# Side-chain requirements of a minibinder for a cyanobacterial GUN4 domain

The target is a GUN4 domain-containing protein from Cyanophyceae, and the sequence used here may represent one domain of it.

Target sequence: MFQNLETLLKAGKWRNADLETWNLMLKLTKREQEGWLRLEDVKNFPRQELRKMDQLWVKYSNGKFGFSVQKQIWLELGGKLDGEYDWNTFTKLGDRVGWRKNGDWLSYNSYTFSTNALSGHLPADRMVGSDYSFLFSRL

The starting design is a helical minibinder of 88 residues.

Starting sequence: MSKKAKKLLLKIFKKLFEIDDNEEELIEKIKKAIENAIDYNQVWVVTVPDVQDFRGKPISPEKFEKLREKYFKLVKEEVEEVEEEEEQ

Structure prediction before any mutation:
Amino acid sequence: MFQNLETLLKAGKWRNADLETWNLMLKLTKREQEGWLRLEDVKNFPRQELRKMDQLWVKYSNGKFGFSVQKQIWLELGGKLDGEYDWNTFTKLGDRVGWRKNGDWLSYNSYTFSTNALSGHLPADRMVGSDYSFLFSRL
Amino acid sequence: MSKKAKKLLLKIFKKLFEIDDNEEELIEKIKKAIENAIDYNQVWVVTVPDVQDFRGKPISPEKFEKLREKYFKLVKEEVEEVEEEEEQ
């Protein structure tokens, strides 16, 4: 299941690896047809598979990218792992990892698909803060 | 995304979040999200924090999840259909 993701990450194809990561998340929750995750899909996300995806991102980015890097930043910003809706902390996360600049969320095509990006920049923002609170609790 | 689909998507956000036409700054941020996101999911993800911020009072968790479901239903039923009709 993760062989294509690993190949892309090893080759430094960061944009394709990000798109594959979202595709895998939809596949792992059986949400390919819908194209989005419900809160319950995030709360029950398969832990082993989440950790595997994260380990691959961390490994091939030398610790620059991955859900676990984002989790650490979220916690440093005062984020909780209880699923509470914390919109302010989510926007602070966006500022810190480079999804948001000067008060505006960036165009996806303006993301930095290289290891010159801010720490935690990838995988890209596909969920809101309450979703991330639950997802990070599964790591 | 076509020009017609973008207008319809903006209408959907205005309806779901009861956005008045005089909320010009919020409407401009939503337009930017529609122009810049990779897909309809990311439009939702980046728009909602702005809606909460401009409202000053967060939507309850229960209501938020109902609005998320309604948004994606409307996108599938209305916006994606418009894009199919406008192919060259």

The site on the target consists largely of loops, with helices alongside. It presents aromatic side chains (Trp36, Tyr85, Trp87, Trp105 and Tyr108) among charged ones (Asp104, Asp125, Arg126 and Asp131). The binder meets it mainly with its third and fourth helices, with further contacts from the second helix and the following loop.

All structures and binding changes described here are computational predictions, unconfirmed by measurement. Each mutant is built on and compared with the baseline, the best design up to that point, which is initially the starting design.

## The third helix and its surroundings

The first mutation, D50P, replaces an aspartate in the binder's third helix that only grazes target Trp105. Following D50P, the target is predicted to be bound far worse than by the baseline. The proline lies against target Tyr85 and Trp87, while the binder loses its salt bridge from Lys29 to target Asp104 and the contact of Pro49 with target Trp105. A second consecutive proline probably distorts the helix and shifts the binder on the site.

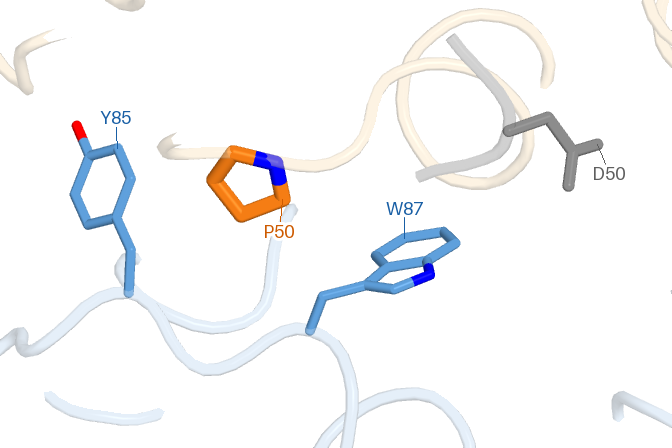
D50P near target Tyr85 and Trp87, with the old binder laid onto the new pose and, as in all close-ups, the old side chain gray, the new one orange and target residues blue. The close-ups each come from a single predicted structure, whose polar contacts are dashed; a bond that most other predictions lack is treated as absent in the text.

N36I alters a residue of the binder's second helix that makes marginal contact with target Ser107. With N36I, the binder's predicted hold loosens greatly. The mutant cannot be placed reliably on the target, so its contacts offer no explanation. A β-branched hydrocarbon may suit this polar neighbor poorly.

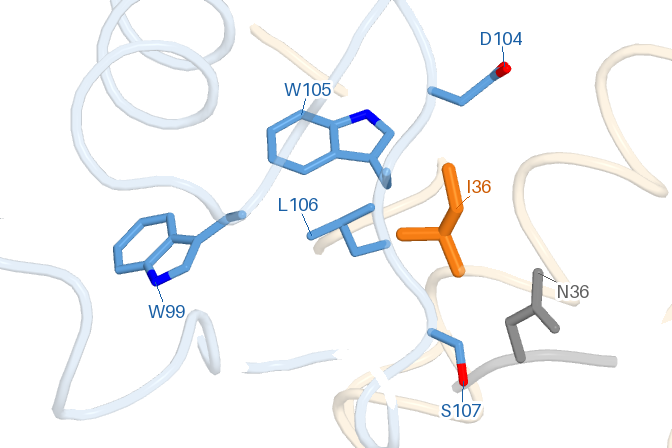
N36I laid onto the earlier design's pose, near target Trp105, Leu106 and Ser107.

Binder Val45, in the third helix, rests against target Asp125, Arg126 and Met127, and V45R puts a long cation in its place. This variant is predicted to bind worse and is dropped. The arginine forms a salt bridge with target Asp125 and reaches Val128, but leaves Met127. The ion pair apparently does not repay the loss of valine's compact fit.

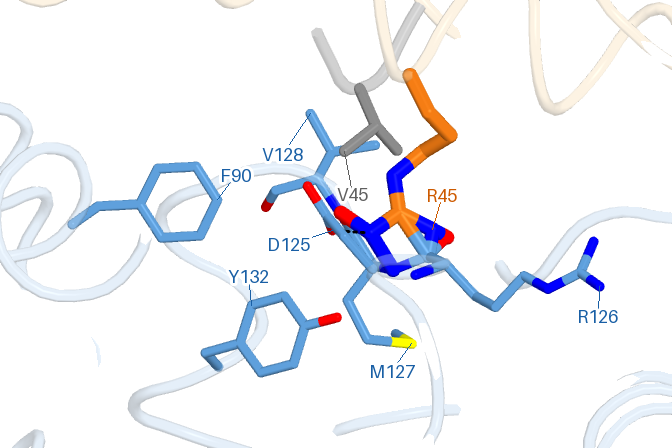
V45R beside target Asp125, Arg126, Met127 and Val128.

P49I+R68D changes two helices at once. Binder Pro49 contacts target Trp87 and Trp105, while binder Arg68, in the fourth helix, lies on target Trp36 and pairs with Asp131. Modeling suggests that the pair greatly loosens binding, and no dependable complex emerges. Turning a salt bridge into an encounter between two acids is a plausible cause, although the isoleucine's share cannot be separated.

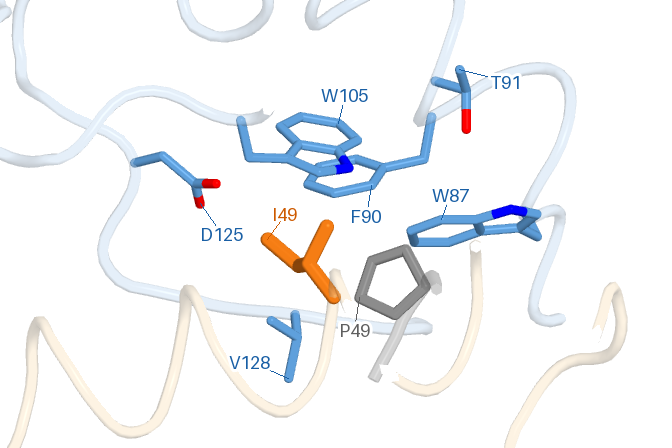
P49I among target Trp87, Phe90 and Trp105.

D39Y replaces the aspartate in the binder loop before the third helix, which forms a salt bridge with target Arg126. Relative to the baseline, it makes the predicted interaction much weaker, and the binder's position becomes uncertain. Tyrosine cannot supply the negative charge and may also be too bulky here.

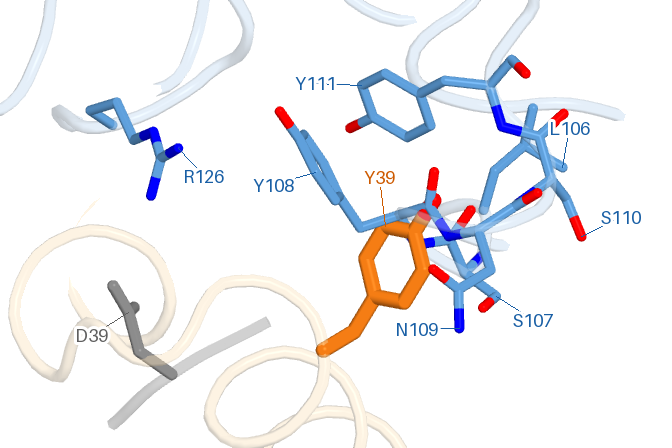
D39Y laid onto the earlier design's pose, near target Tyr108 and Arg126.

V45K brings a different cation to the binder valine's seat on target Asp125, Arg126 and Met127. Following V45K, the target is expected to be bound worse. Lysine also pairs with target Asp125 and leaves Met127, and binder Val46 and Phe64 lose touch with target Trp105 and Tyr85, respectively. Again, a long side chain seems to cost more than its charge earns.

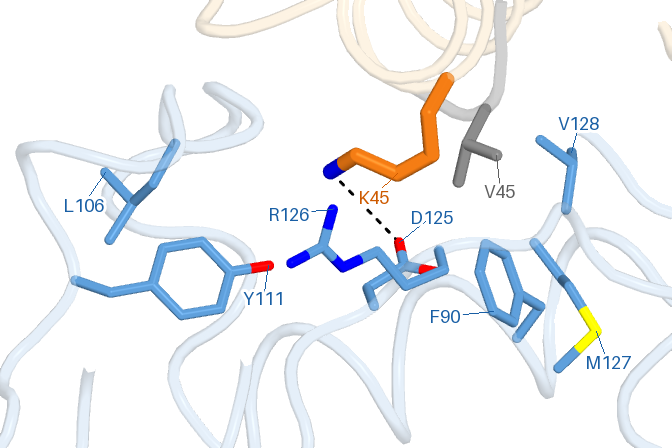
V45K beside target Asp125, Arg126 and Met127.

P49S+F72L replaces the binder proline against target Trp87 and Trp105, together with the fourth-helix phenylalanine against target Trp36. With these mutations, the predicted hold is essentially unchanged, and the baseline stays. The serine retains only Trp105, the leucine still covers Trp36, and gains and losses elsewhere may cancel. Neither original ring appears indispensable.

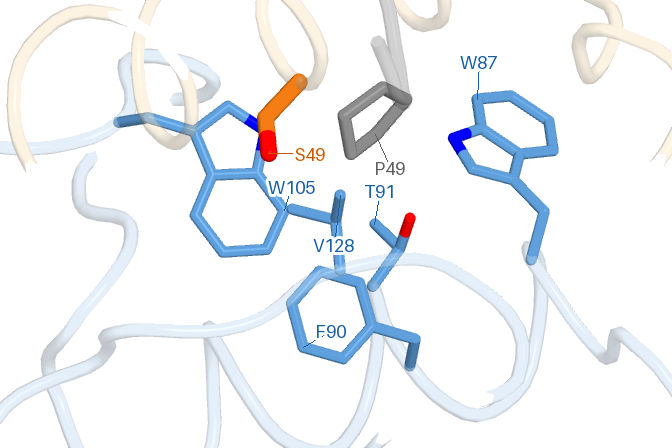
P49S near target Trp87 and Trp105.

V45L keeps the binder side chain on target Asp125, Arg126 and Met127 hydrophobic, but lengthens it. The variant is computed to bind worse and is set aside. Leucine retains Arg126 and Met127 but loses Asp125, and binder Val46 parts from target Trp105. Since an uncharged replacement also costs, size or shape is the likelier constraint.

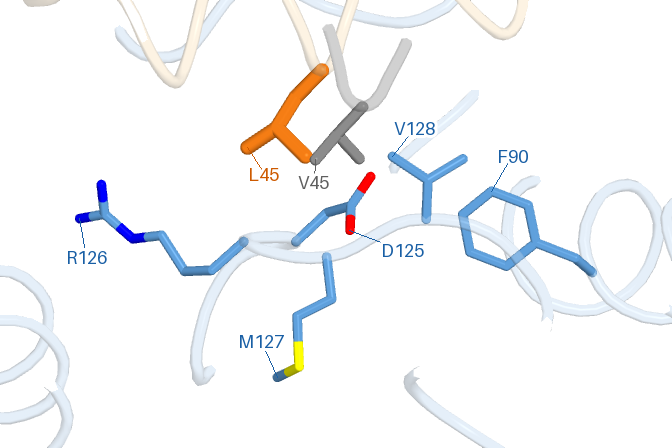
V45L beside target Asp125, Arg126 and Met127.

Q42N shortens a glutamine early in the binder's third helix that only brushes target Tyr108. The calculation suggests that Q42N loosens binding severely, leaving no trustworthy arrangement of the two chains. So faint an original contact does not explain the size of the effect, though asparagine's lower helix propensity may contribute.

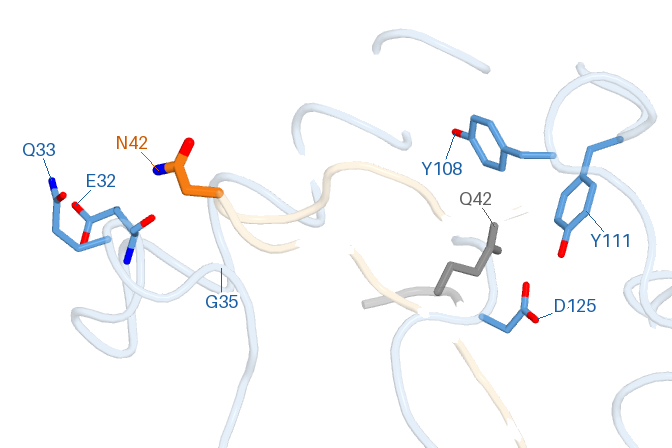
Q42N laid onto the earlier design's pose, near target Tyr108 and Tyr111.

## The binder loops and the central helix

P58Q lies in the loop between the binder's third and fourth helices, where proline has only slight contact with target Trp87. Relative to the baseline, it makes the predicted interaction stronger, and the mutant becomes the new baseline. The glutamine lies along target Tyr85 and Trp87 and hydrogen-bonds to the backbone of both. Its reach and amide group probably let it satisfy exposed main-chain groups that proline cannot.

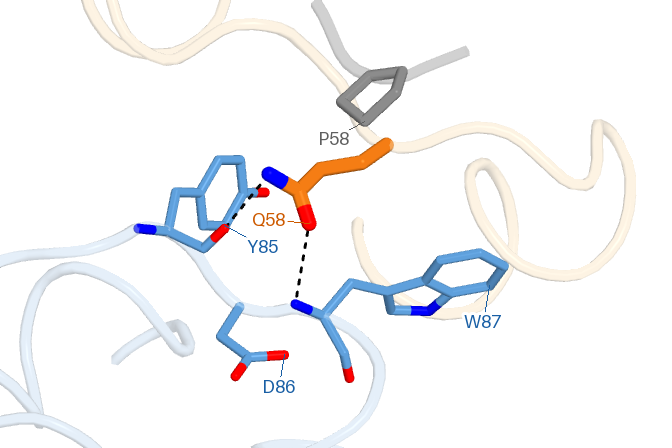
P58Q beside target Tyr85, Asp86 and Trp87.

Q42N is next made in this background, where binder Gln42 contacts target Ser107 and Tyr108 and hydrogen-bonds to the Tyr108 backbone. Following the mutation, the target is predicted to be bound far worse, again without a reliable placement. The shorter amide may fall short of that backbone, although this alone would not explain the earlier result.

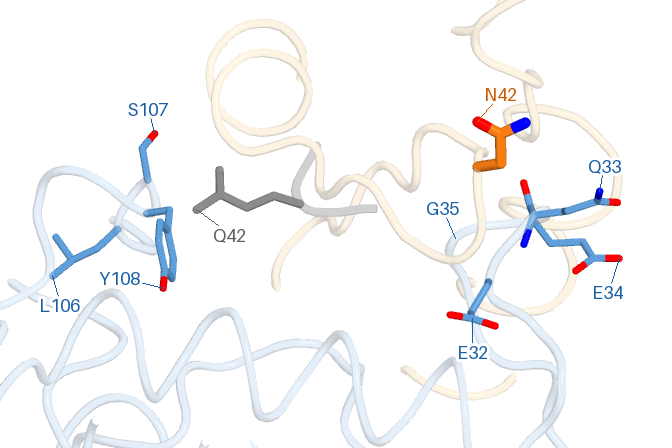
Q42N laid onto the earlier design's pose, near target Leu106, Ser107 and Tyr108.

G56M adds a side chain to a binder loop glycine that has no persistent contact with the target. With G56M, the modeled hold loosens greatly, and no credible complex is obtained. Contacts do not account for this, but the loop carrying Gln58 may need a backbone conformation that favors glycine.

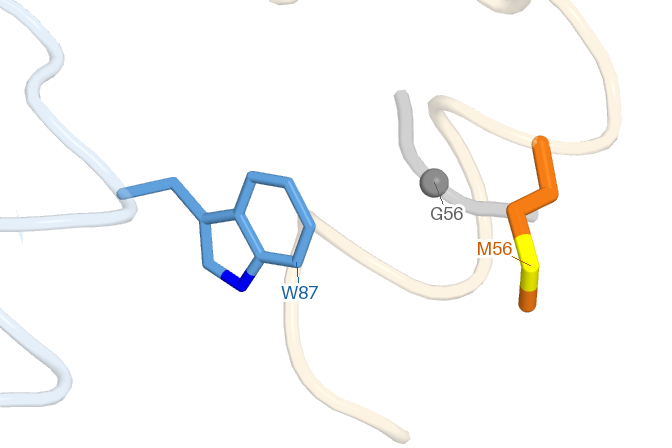
G56M laid onto the earlier design's pose, near target Trp87.

V45R is now made alongside Gln58, with binder Val45 still on target Asp125, Arg126 and Met127. The variant is predicted to bind worse and is discarded. Arginine pairs with Asp125 and this time keeps Met127, but binder Lys29 loses its hydrogen bond to target Gly103, and binder Gln42 leaves target Ser107. The added bulk seems to disturb contacts beyond its own position.

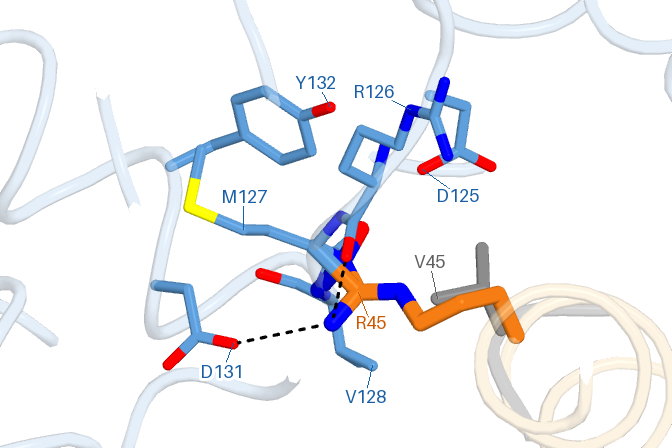
V45R beside target Asp125, Arg126, Met127 and Val128.

P49N+D50Y changes adjacent residues of the binder's third helix. In this baseline the proline rests on target Trp105, which the aspartate scarcely reaches. The modeled complex suggests that the pair tightens binding, and both mutations are carried forward. Asn49 keeps the Trp105 contact and hydrogen-bonds to target Asp125, while Tyr50 lies against target Asp104 and Trp105 and hydrogen-bonds to the Trp105 backbone. Removing an acid near target Asp104 may also help, but neither mutation can be credited alone.

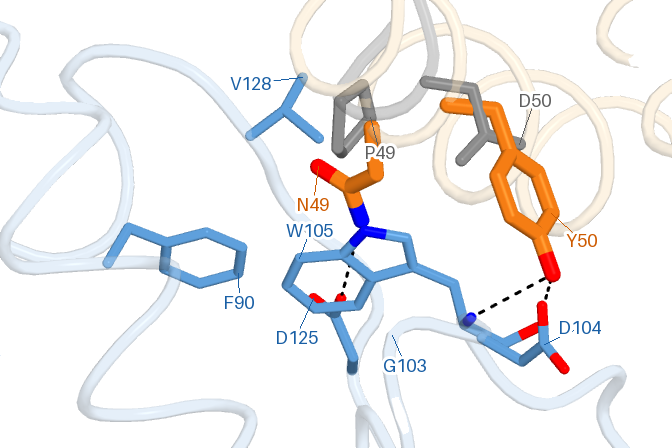
P49N+D50Y near target Asp104, Trp105 and Asp125.

## The fourth helix and the neighboring contacts

E65N+F72M acts on the binder's fourth helix, where Glu65 touches target Leu39 and sits close to the like-charged target Asp131, and Phe72 lies on target Trp36. Relative to the baseline, the pair makes the predicted interaction weaker. The new residues keep Leu39 and Trp36, but binder Pro61 and Phe64 both part from target Tyr85. Any relief of repulsion seems outweighed by poorer seating of the helix, for which either mutation could be responsible.

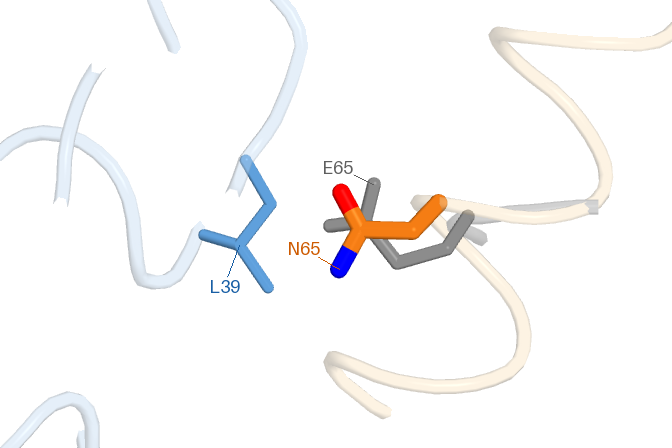
E65N beside target Leu39.

W44F+R68K makes two conservative changes. Binder Trp44 skims target Val128, and binder Arg68 contacts target Trp36, the Leu37 backbone and Asp131. Following these mutations, the target is expected to be bound about as well as by the baseline, which is retained. Phenylalanine settles against Val128, and lysine reproduces the arginine's interactions, suggesting that either long cation can serve.

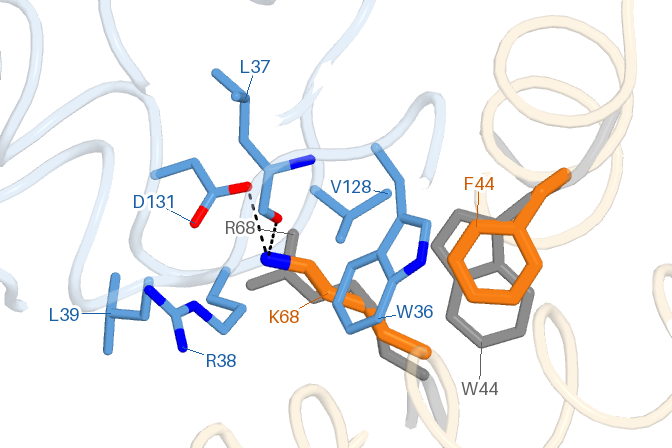
W44F+R68K near target Trp36, Leu37, Val128 and Asp131.

V45R is also made in the present baseline, where binder Val45 contacts target Arg126, Met127 and Val128. With V45R, the predicted hold loosens. Arginine gains a salt bridge and a backbone hydrogen bond with target Asp125, but binder Asn49 loses its own bond to that residue, and binder Asn41 and Val48 leave target Trp22 and Val128, respectively. The arginine appears to gain at its neighbors' expense.

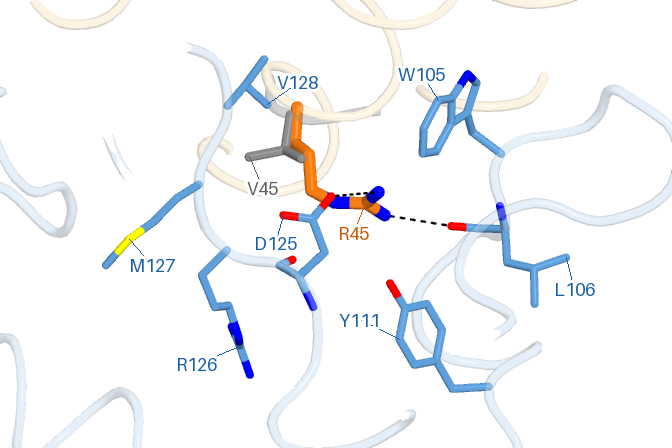
V45R beside target Asp125, Arg126, Met127 and Val128.

N36E replaces the binder asparagine that now rests against target Ser107. The variant shows no real predicted gain or loss and is not adopted. Glutamate keeps the contact and adds a hydrogen bond to Ser107, which may be worth little in competition with water. Together with the isoleucine result, this suggests a preference for a polar side chain.

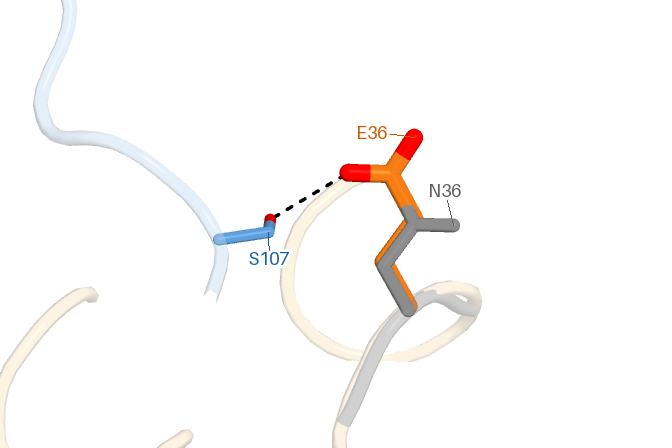
N36E beside target Ser107.

N36E+R68K combines changes at the binder asparagine on target Ser107 and the binder arginine that engages target Trp36, Leu37 and Asp131. The modeled complex suggests no appreciable change in binding, and the baseline stands. Glutamate again bonds to Ser107 and lysine preserves the arginine's contacts, consistent with both being equivalent replacements.

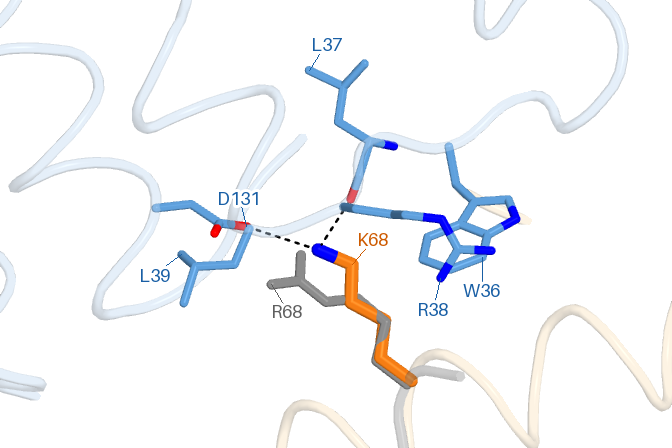
R68K beside target Trp36, Leu37 and Asp131.

## What the target asks of a binder

The best design overall is P49N+D50Y+P58Q. It is predicted to bind better than the starting design, and its interface is modeled with confidence.

Final sequence: MSKKAKKLLLKIFKKLFEIDDNEEELIEKIKKAIENAIDYNQVWVVTVNYVQDFRGKQISPEKFEKLREKYFKLVKEEVEEVEEEEEQ

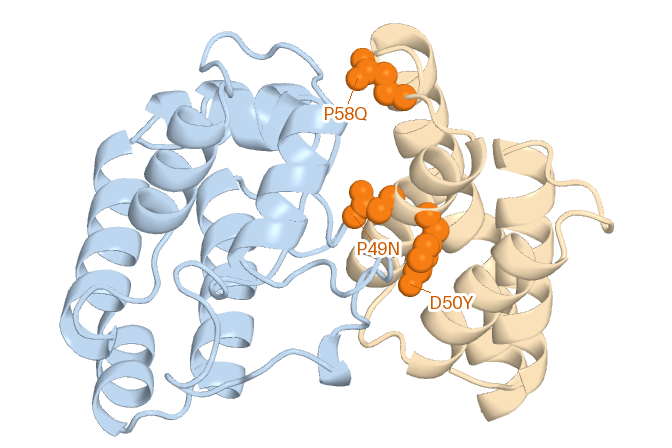
The final complex, with the target pale blue, the binder pale orange and the side chains that differ from the start as orange spheres.

The predictions favor side chains that lie against the target's aromatic residues while hydrogen-bonding to nearby polar groups. Binder Gln58 does this at target Tyr85 and Trp87, as do Asn49 and Tyr50, taken as a pair, around target Trp105 and Asp125. In the middle of the interface, binder position 45 is best left as a compact valine against target Arg126, Met127 and Val128.

On the binder, the predictions also favor an acid at 39 facing target Arg126, glutamine at 42 beside target Tyr108, and arginine or lysine at 68 facing target Asp131. A polar residue suits position 36, and glycine suits 56. Position 72 covers target Trp36 with phenylalanine, and leucine appears tolerable there.

The changes to avoid, on these predictions, are longer side chains at binder position 45 even when they add a salt bridge, proline at 50, isoleucine at 36, tyrosine at 39, asparagine at 42 and methionine at 56. P49I+R68D and E65N+F72M are also disfavored, though only as pairs. A faint contact is no assurance that a position is free to change, and a new contact is favored only when the surrounding interface accommodates it.